# Antibody Recognition of an Acylphosphatase

The target is an acylphosphatase from Acidobacteriota.

Target sequence: MITAKRYFVQGRVQGVGFRFFVEDVASGLGLKGFVRNLSDGRVEVYAVGEESVLDRLRDQLQVGPRSSRVEQVVEMAAEVVHSKTFCIERSL

Starting antibody Fv: VH: QVQLVQSGAEVKKPGSSVKVSCKASGGTSTKYFISWVRQAPGQGLEYLGYIVMGNGNARYNQKFKGRVTITADKSTSTAYMELSSLRSEDTAVYYCARSPQYYSGDYPFAYWGQGTMVTVSS VL: DVVMTQSPLSLPVTLGQPASISCRSSQSLVLGIVPQLLYWFQQRPGQSPRRLIYKVSNRSSGVPDRFSGSGSGTDFTLKISRVEAEDVGVYYCMQSDYFPITFGQGTKLEIK

Predicted complex (target, then binder):
Amino acid sequence: MITAKRYFVQGRVQGVGFRFFVEDVASGLGLKGFVRNLSDGRVEVYAVGEESVLDRLRDQLQVGPRSSRVEQVVEMAAEVVHSKTFCIERSL
Amino acid sequence: QVQLVQSGAEVKKPGSSVKVSCKASGGTSTKYFISWVRQAPGQGLEYLGYIVMGNGNARYNQKFKGRVTITADKSTSTAYMELSSLRSEDTAVYYCARSPQYYSGDYPFAYWGQGTMVTVSS
Amino acid sequence: DVVMTQSPLSLPVTLGQPASISCRSSQSLVLGIVPQLLYWFQQRPGQSPRRLIYKVSNRSSGVPDRFSGSGSGTDFTLKISRVEAEDVGVYYCMQSDYFPITFGQGTKLEIK
Repeated sequence: MITAKRYFVQGRVQGVGFRFFVEDVASGLGLKGFVRNLSDGRVEVYAVGEESVLDRLRDQLQVGPRSSRVEQVVEMAAEVVHSKTFCIERSL
Repeated sequence: QVQLVQSGAEVKKPGSSVKVSCKASGGTSTKYFISWVRQAPGQGLEYLGYIVMGNGNARYNQKFKGRVTITADKSTSTAYMELSSLRSEDTAVYYCARSPQYYSGDYPFAYWGQGTMVTVSS
Repeated sequence: DVVMTQSPLSLPVTLGQPASISCRSSQSLVLGIVPQLLYWFQQRPGQSPRRLIYKVSNRSSGVPDRFSGSGSGTDFTLKISRVEAEDVGVYYCMQSDYFPITFGQGTKLEIK
């Protein structure tokens, strides 16, 4: 079943290649949506796809790229907004 | 070389708890999960859950939720699995196994601990 | 939970002959474009499990080429082209496409 999730990643996650990591992972999983930095230091990920594939994304967010230190990943249900790609969006 | 070394065998009474340790050493990556799997005598394998070593976040097989607690000590690279309210059917060998980052191109369960026999008897 | 069903559960084989083990999942492991996370393990008597095959058909390091995996969807197969004495043990399939991870019941391979 196609669904949408929003993830908020806390820790040392900005300026460490996190958004590129997420874009690579999500694209390889066939997920749609976006990733962006937030002004409070978090990274936000919105993704649309099969729920079990979103679970794979969530596991990767728990780890992050080599330079990162992920302390917490908060998962929320979200409404499906169809998009053609997974991309890096403008920081907020 | 990656190695997982578990704590020694335990004999427990019904209703008590057991805590098994799994110390990881070797390898070049510090970003991995430790999974826990058990095997009752003469039986197959059963998955308990995993922990993210870097941040201590754990996820449990719902079958064991409420009885199993998985924790980690990052400073010693050691994961722990505690099973409470023990019954005779919890008698099993308990294994830890490393589940690497998916992104790294490595795949789960390449490395297993030696197993820890837990016997629950009155 | 995804139920993994192996057959046969007991597999006596003559040395040098082929062996084949079937694994069927209660749900399709096809999830769009991602690889199917179907694994095979060997457990020799008195030892921890050893990963033989990952992602349906990829042999782990150090696994002889007489072992091969195949299949898709709900039906998967482990084949041993020529059984050797060291192949005695129990073989398990495992899926990690769906949480929780689940294993087949095991297939005991014996030399007859």

All structures and binding effects here are computed, and would need confirmation by experiment.

## The heavy-chain loops

The VH Pro108→Lys mutant (numbered sequentially along each chain) is predicted to bind more tightly than the starting design, and becomes the current lead. Neither side chain makes steady contact with the target from this CDR-H3 position, so the contacts do not explain the gain.

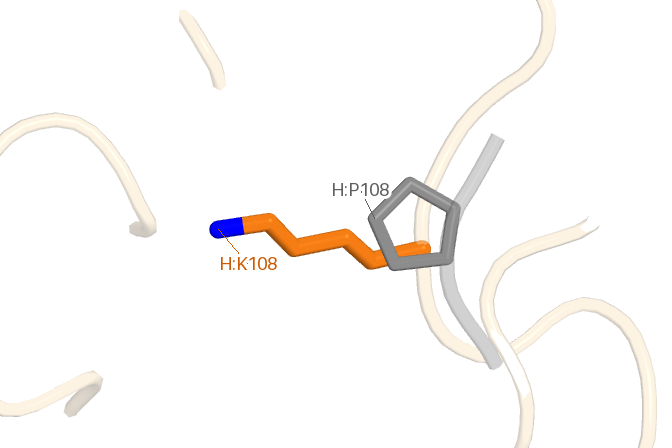
VH Pro108→Lys is shown with the old side chain gray and the new one orange; target residues, blue in close-ups, are too distant to appear. Here and below, any dashes link polar atoms that lie close in one sampled model; the description keeps to bonds found in a majority of the models.

Were the lead to take on VH Phe33→Asn, the predicted result would be a severe loss of binding. In CDR-H1, the phenylalanine ring rests against Asp59 and Val63 on a target helix. The mutant cannot be placed reliably on the target, but a small polar amide is probably a poor substitute for that broad nonpolar surface.

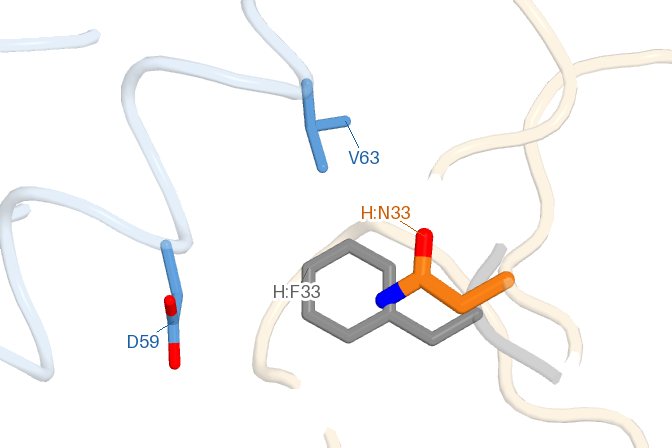
VH Phe33→Asn is shown with target Asp59 and Val63.

Mutant VH Arg59→Tyr is predicted to be strongly affinity-lowering. The CDR-H2 arginine forms a salt bridge with target Asp55, despite lying near the positive charge of target Arg58. No dependable binding geometry emerges with tyrosine, which is neutral and cannot replace the ion pair.

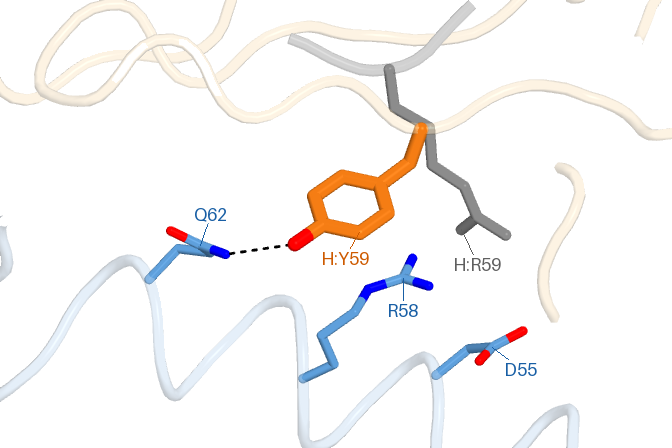
VH Arg59→Tyr is shown with target Asp55, Arg58 and Gln62.

## CDR-L1 and CDR-H2

Against the target, VL Val34→Ala + VL Ser96→Gly makes for a better predicted binder, and both mutations enter the current lead. In CDR-L1, valine touches target Leu29, Val53 and Arg56, while alanine keeps only the first two. VL position 96, in CDR-L3, has no steady contact before or after. Elsewhere, VH Lys31 gains a hydrogen bond to target Ser68. Smaller residues may let the loops settle more comfortably, but neither mutation can be credited alone.

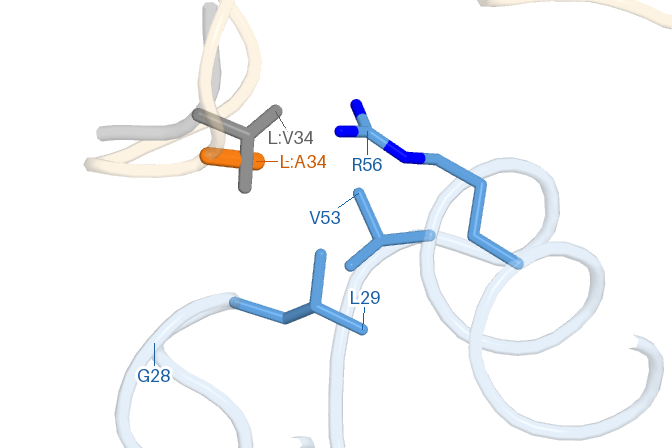
VL Val34→Ala is shown with target Gly28, Leu29, Val53 and Arg56.

Once VH Asn55→Ser is made, the modelled interaction is weakened. Serine preserves this CDR-H2 position's hydrogen bond to target Gln62 but gives up asparagine's contact with Glu71, on a target strand. VH Tyr103 also loses its packing against target Gln60. The hydrogen bond alone appears insufficient to match the lead.

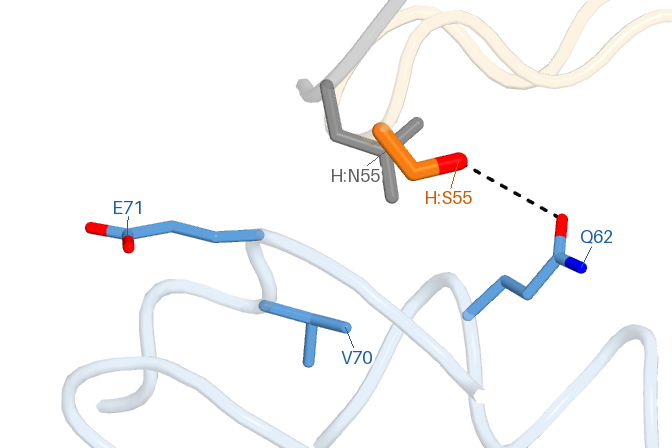
VH Asn55→Ser is shown with target Gln62, Val70 and Glu71.

The VL Ile33→Val mutant is expected to bind about as well as the current lead, which keeps isoleucine. Isoleucine lies against target Gly30, whereas valine, one carbon smaller, only grazes target Gly28, Leu29 and Gly30. The contact between VH Tyr103 and target Gln60 disappears here too, suggesting that its loss need not be costly.

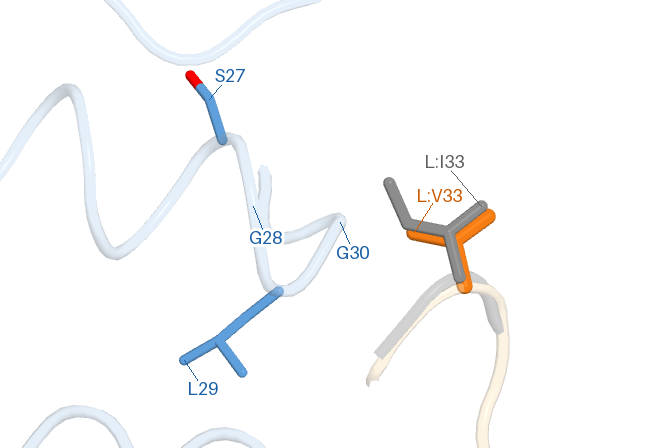
VL Ile33→Val is shown with target Ser27, Gly28, Leu29 and Gly30.

Were the lead to take on VH Asn55→Thr, the computed result would be improved binding, and this mutant becomes the current lead. Threonine retains the hydrogen bond to target Gln62 and trades contact with target Glu71 for packing against Gln62 and Val70. VH Tyr50 also comes to rest against target Asp59. Since serine offers the same hydroxyl, threonine's extra methyl group plausibly makes the difference.

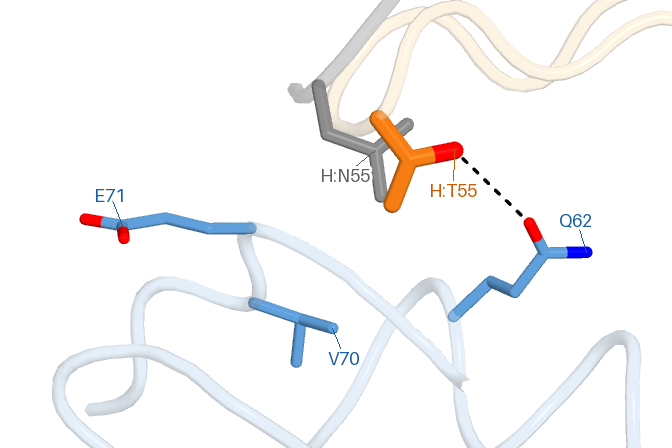
VH Asn55→Thr is shown with target Gln62, Val70 and Glu71.

Mutant VH Gly54→Asp is predicted to be affinity-lowering. Both residues merely brush target Val70, but VH Lys31 loses a hydrogen bond to the backbone of target Pro65. Glycine permits backbone angles that other residues resist, so replacing it may strain CDR-H2.

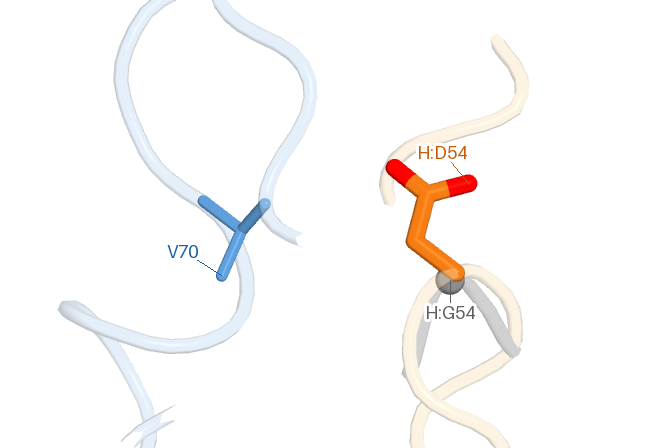
VH Gly54→Asp is shown with target Val70.

Against the target, VL Ala34→Leu makes for a far worse predicted binder. Alanine fits against target Leu29 and Val53, while the leucine mutant has no reliable placement. Together with the earlier replacement of valine, this suggests a shallow nonpolar site with little room for a larger side chain.

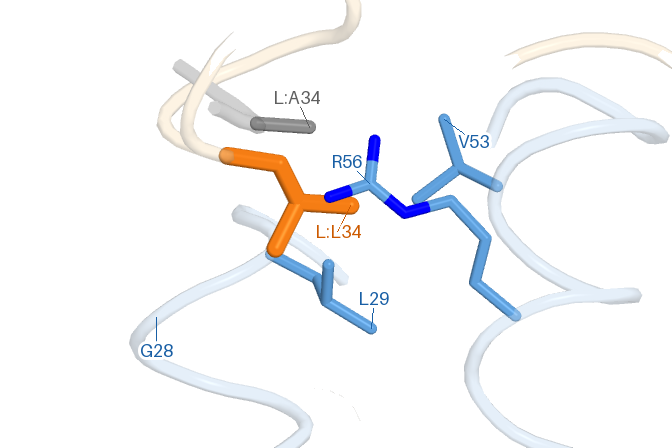
VL Ala34→Leu is laid onto the earlier design's pose, beside target Gly28, Leu29, Val53 and Arg56.

## CDR-H3 and the Asp55 site

Once VH Tyr102→Phe is made, the modelled interaction is essentially preserved, and the lead stays as it is. The CDR-H3 tyrosine skims target Phe21 and Gly64, and phenylalanine makes equally faint contact with target Arg66. The hydroxyl seems to contribute little.

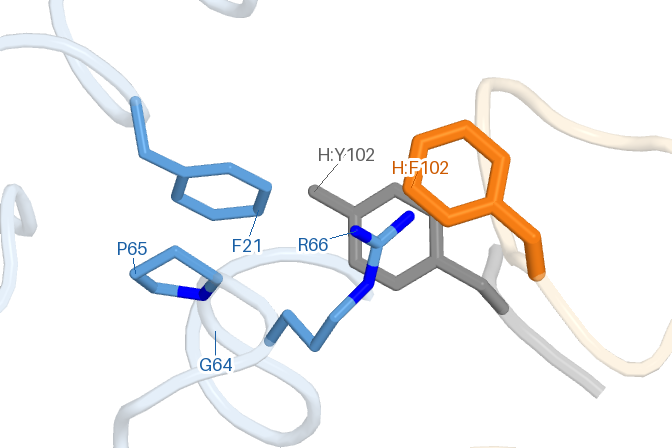
VH Tyr102→Phe is shown with target Phe21, Gly64, Pro65 and Arg66.

The VH Arg59→His mutant is expected to bind less tightly than the current lead. Shorter and mostly neutral, histidine loses the salt bridge to target Asp55 and only brushes target Arg58, Asp59 and Gln62. VH Tyr50 gains a hydrogen bond to target Arg58, and VH Tyr103 gains packing against target Phe21, without making up the deficit. Both replacements of this arginine suggest that its salt bridge outweighs the nearby repulsion.

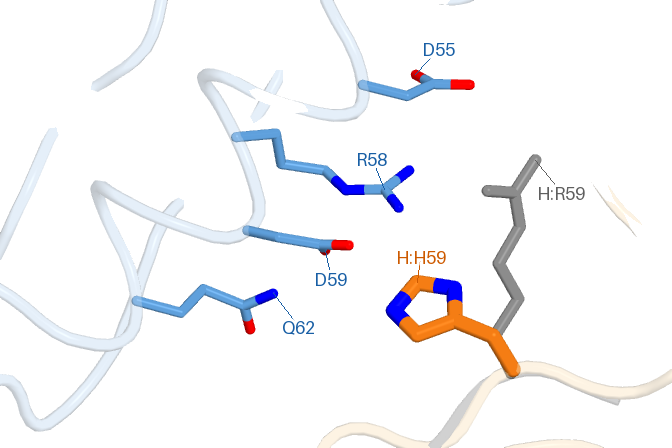
VH Arg59→His is shown with target Asp55, Arg58, Asp59 and Gln62.

## Around target Arg56 and Val70

Were the lead to take on VL Pro35→Glu + VL Leu37→Asn, the predicted result would be a large loss of binding. The backbone at VL position 35 still hydrogen-bonds to target Arg56, but asparagine scarcely reaches that arginine, against which leucine packs. Lost packing or a more flexible CDR-L1 could be responsible, and the pair does not separate these effects.

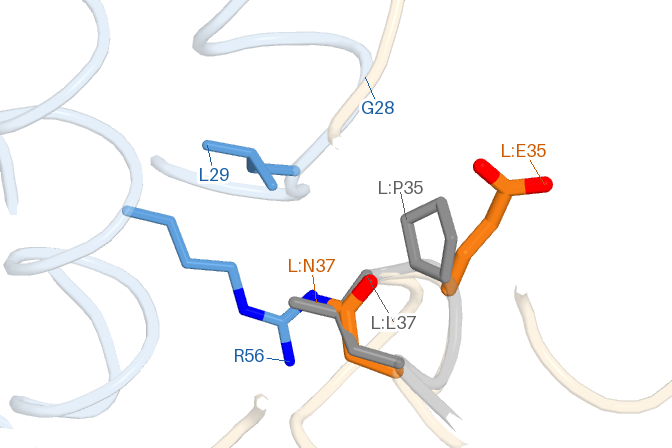
VL Pro35→Glu + VL Leu37→Asn is shown with target Gly28, Leu29 and Arg56.

Mutant VL Pro35→Tyr is computed to be strongly affinity-lowering. The backbone hydrogen bond to target Arg56 disappears, leaving only glancing contacts with target Leu29 and Arg56. VL Leu31 also loses its packing against target Glu50, as does VL Ala34 against target Val53. Proline's constrained ring may hold CDR-L1 in shape, a reading that also fits the glutamate-containing mutant.

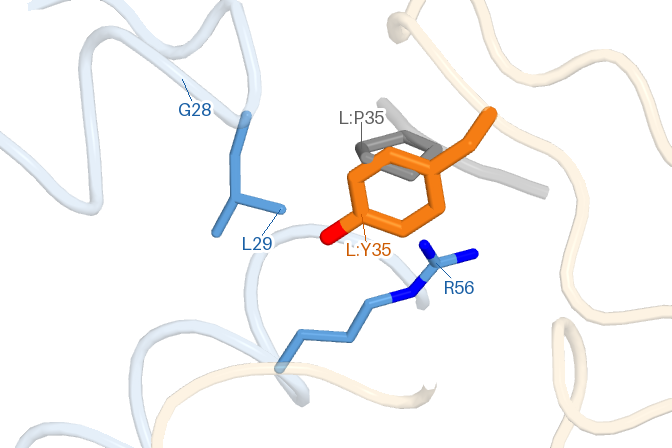
VL Pro35→Tyr is shown with target Gly28, Leu29 and Arg56.

Against the target, VH Gly54→Arg makes for a much poorer predicted binder. Where glycine hardly meets the target, arginine lies against target Arg69 and Val70, bringing two positive charges together. VH Thr55 also loses its packing against target Gln62. Because aspartate is unfavorable too, repulsion probably adds to a more general cost of replacing this glycine.

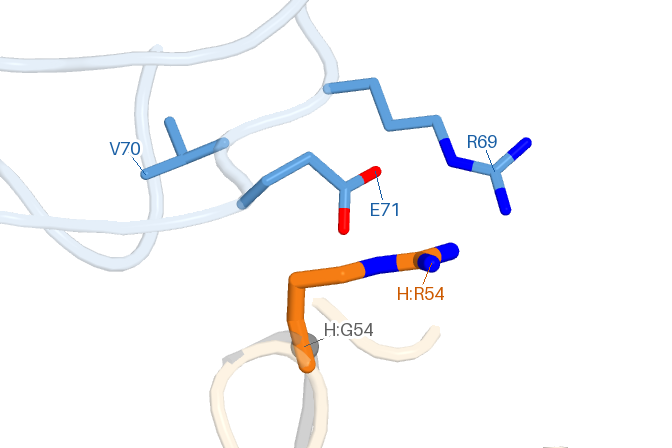
VH Gly54→Arg is shown with target Arg69, Val70 and Glu71.

Once VL Tyr98→His is made, the predicted interaction remains about that of the current lead, which keeps tyrosine. The CDR-L3 tyrosine rests against target Ser52, and the smaller histidine ring only just reaches it. Close packing here appears to matter little.

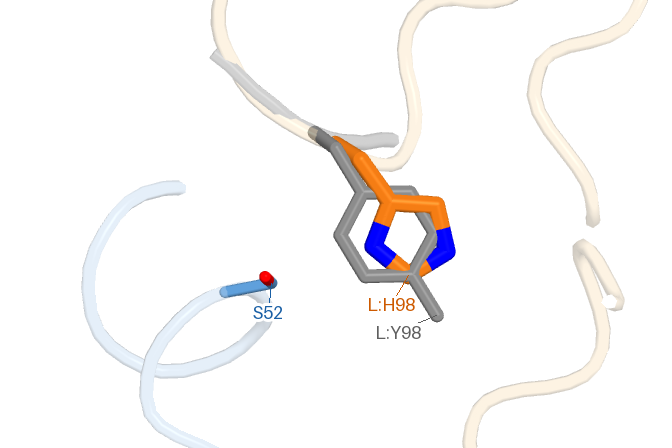
VL Tyr98→His is shown with target Ser52.

The VH Gly54→Pro + VL Asp97→Lys mutant is expected to bind far less tightly than the current lead. In the lead, the glycine grazes target Val70 and the CDR-L3 aspartate forms a salt bridge with target Arg56. The mutant yields no trustworthy complex. Lysine would reverse the charge facing target Arg56, and proline could distort CDR-H2, but their shares of the loss are unknown.

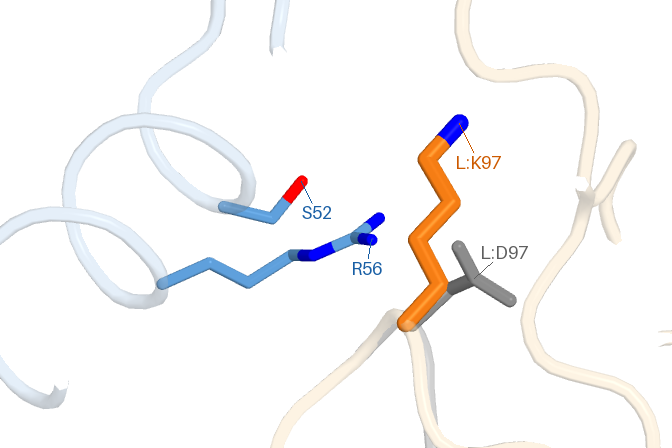
VL Asp97→Lys is laid onto the earlier design's pose, beside target Ser52 and Arg56.

## The interface as a whole

The best design carries VH Asn55→Thr + VH Pro108→Lys + VL Val34→Ala + VL Ser96→Gly. It is predicted to bind far better than the starting design, with a confidently modelled interface.

Final sequence: VH: QVQLVQSGAEVKKPGSSVKVSCKASGGTSTKYFISWVRQAPGQGLEYLGYIVMGTGNARYNQKFKGRVTITADKSTSTAYMELSSLRSEDTAVYYCARSPQYYSGDYKFAYWGQGTMVTVSS VL: DVVMTQSPLSLPVTLGQPASISCRSSQSLVLGIAPQLLYWFQQRPGQSPRRLIYKVSNRSSGVPDRFSGSGSGTDFTLKISRVEAEDVGVYYCMQGDYFPITFGQGTKLEIK

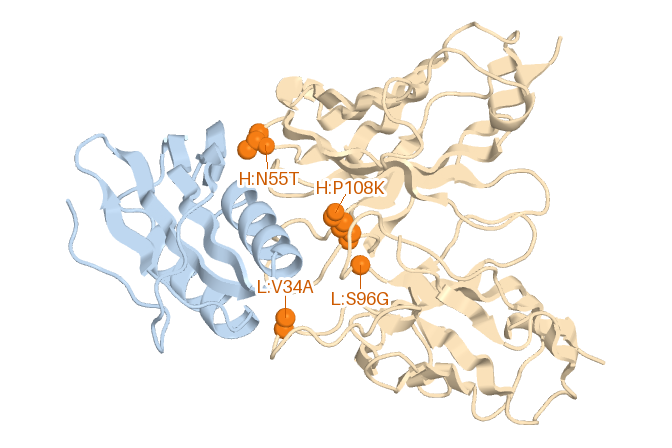
The final complex is shown with the target pale blue, the binder pale orange and side chains that differ from the start as orange spheres.

The predictions favor a binder that complements the target's helical surface from Ser52 to Val63. This means opposite charges, with VH Arg59 facing target Asp55 and VL Asp97 facing target Arg56, and nonpolar packing from VH Phe33 and VL Leu37, although the evidence for those two VL residues comes from double mutants. Beside target Gln62, VH Thr55 is preferred, apparently because it both hydrogen-bonds and packs. VH Lys31, Tyr50 and Asn57 supply further modelled hydrogen bonds, untested by mutation.

The predictions also favor a small side chain at VL 34, proline at VL 35, glycine at VH 54 and, for unclear reasons, lysine at VH 108. Conservative changes are tolerated at VL 33, VL 98 and VH 102. The changes to avoid are extra bulk against target Leu29 and Val53, positive charge beside target Arg69, loss of the aromatic ring against target Val63, and disruption of either salt bridge.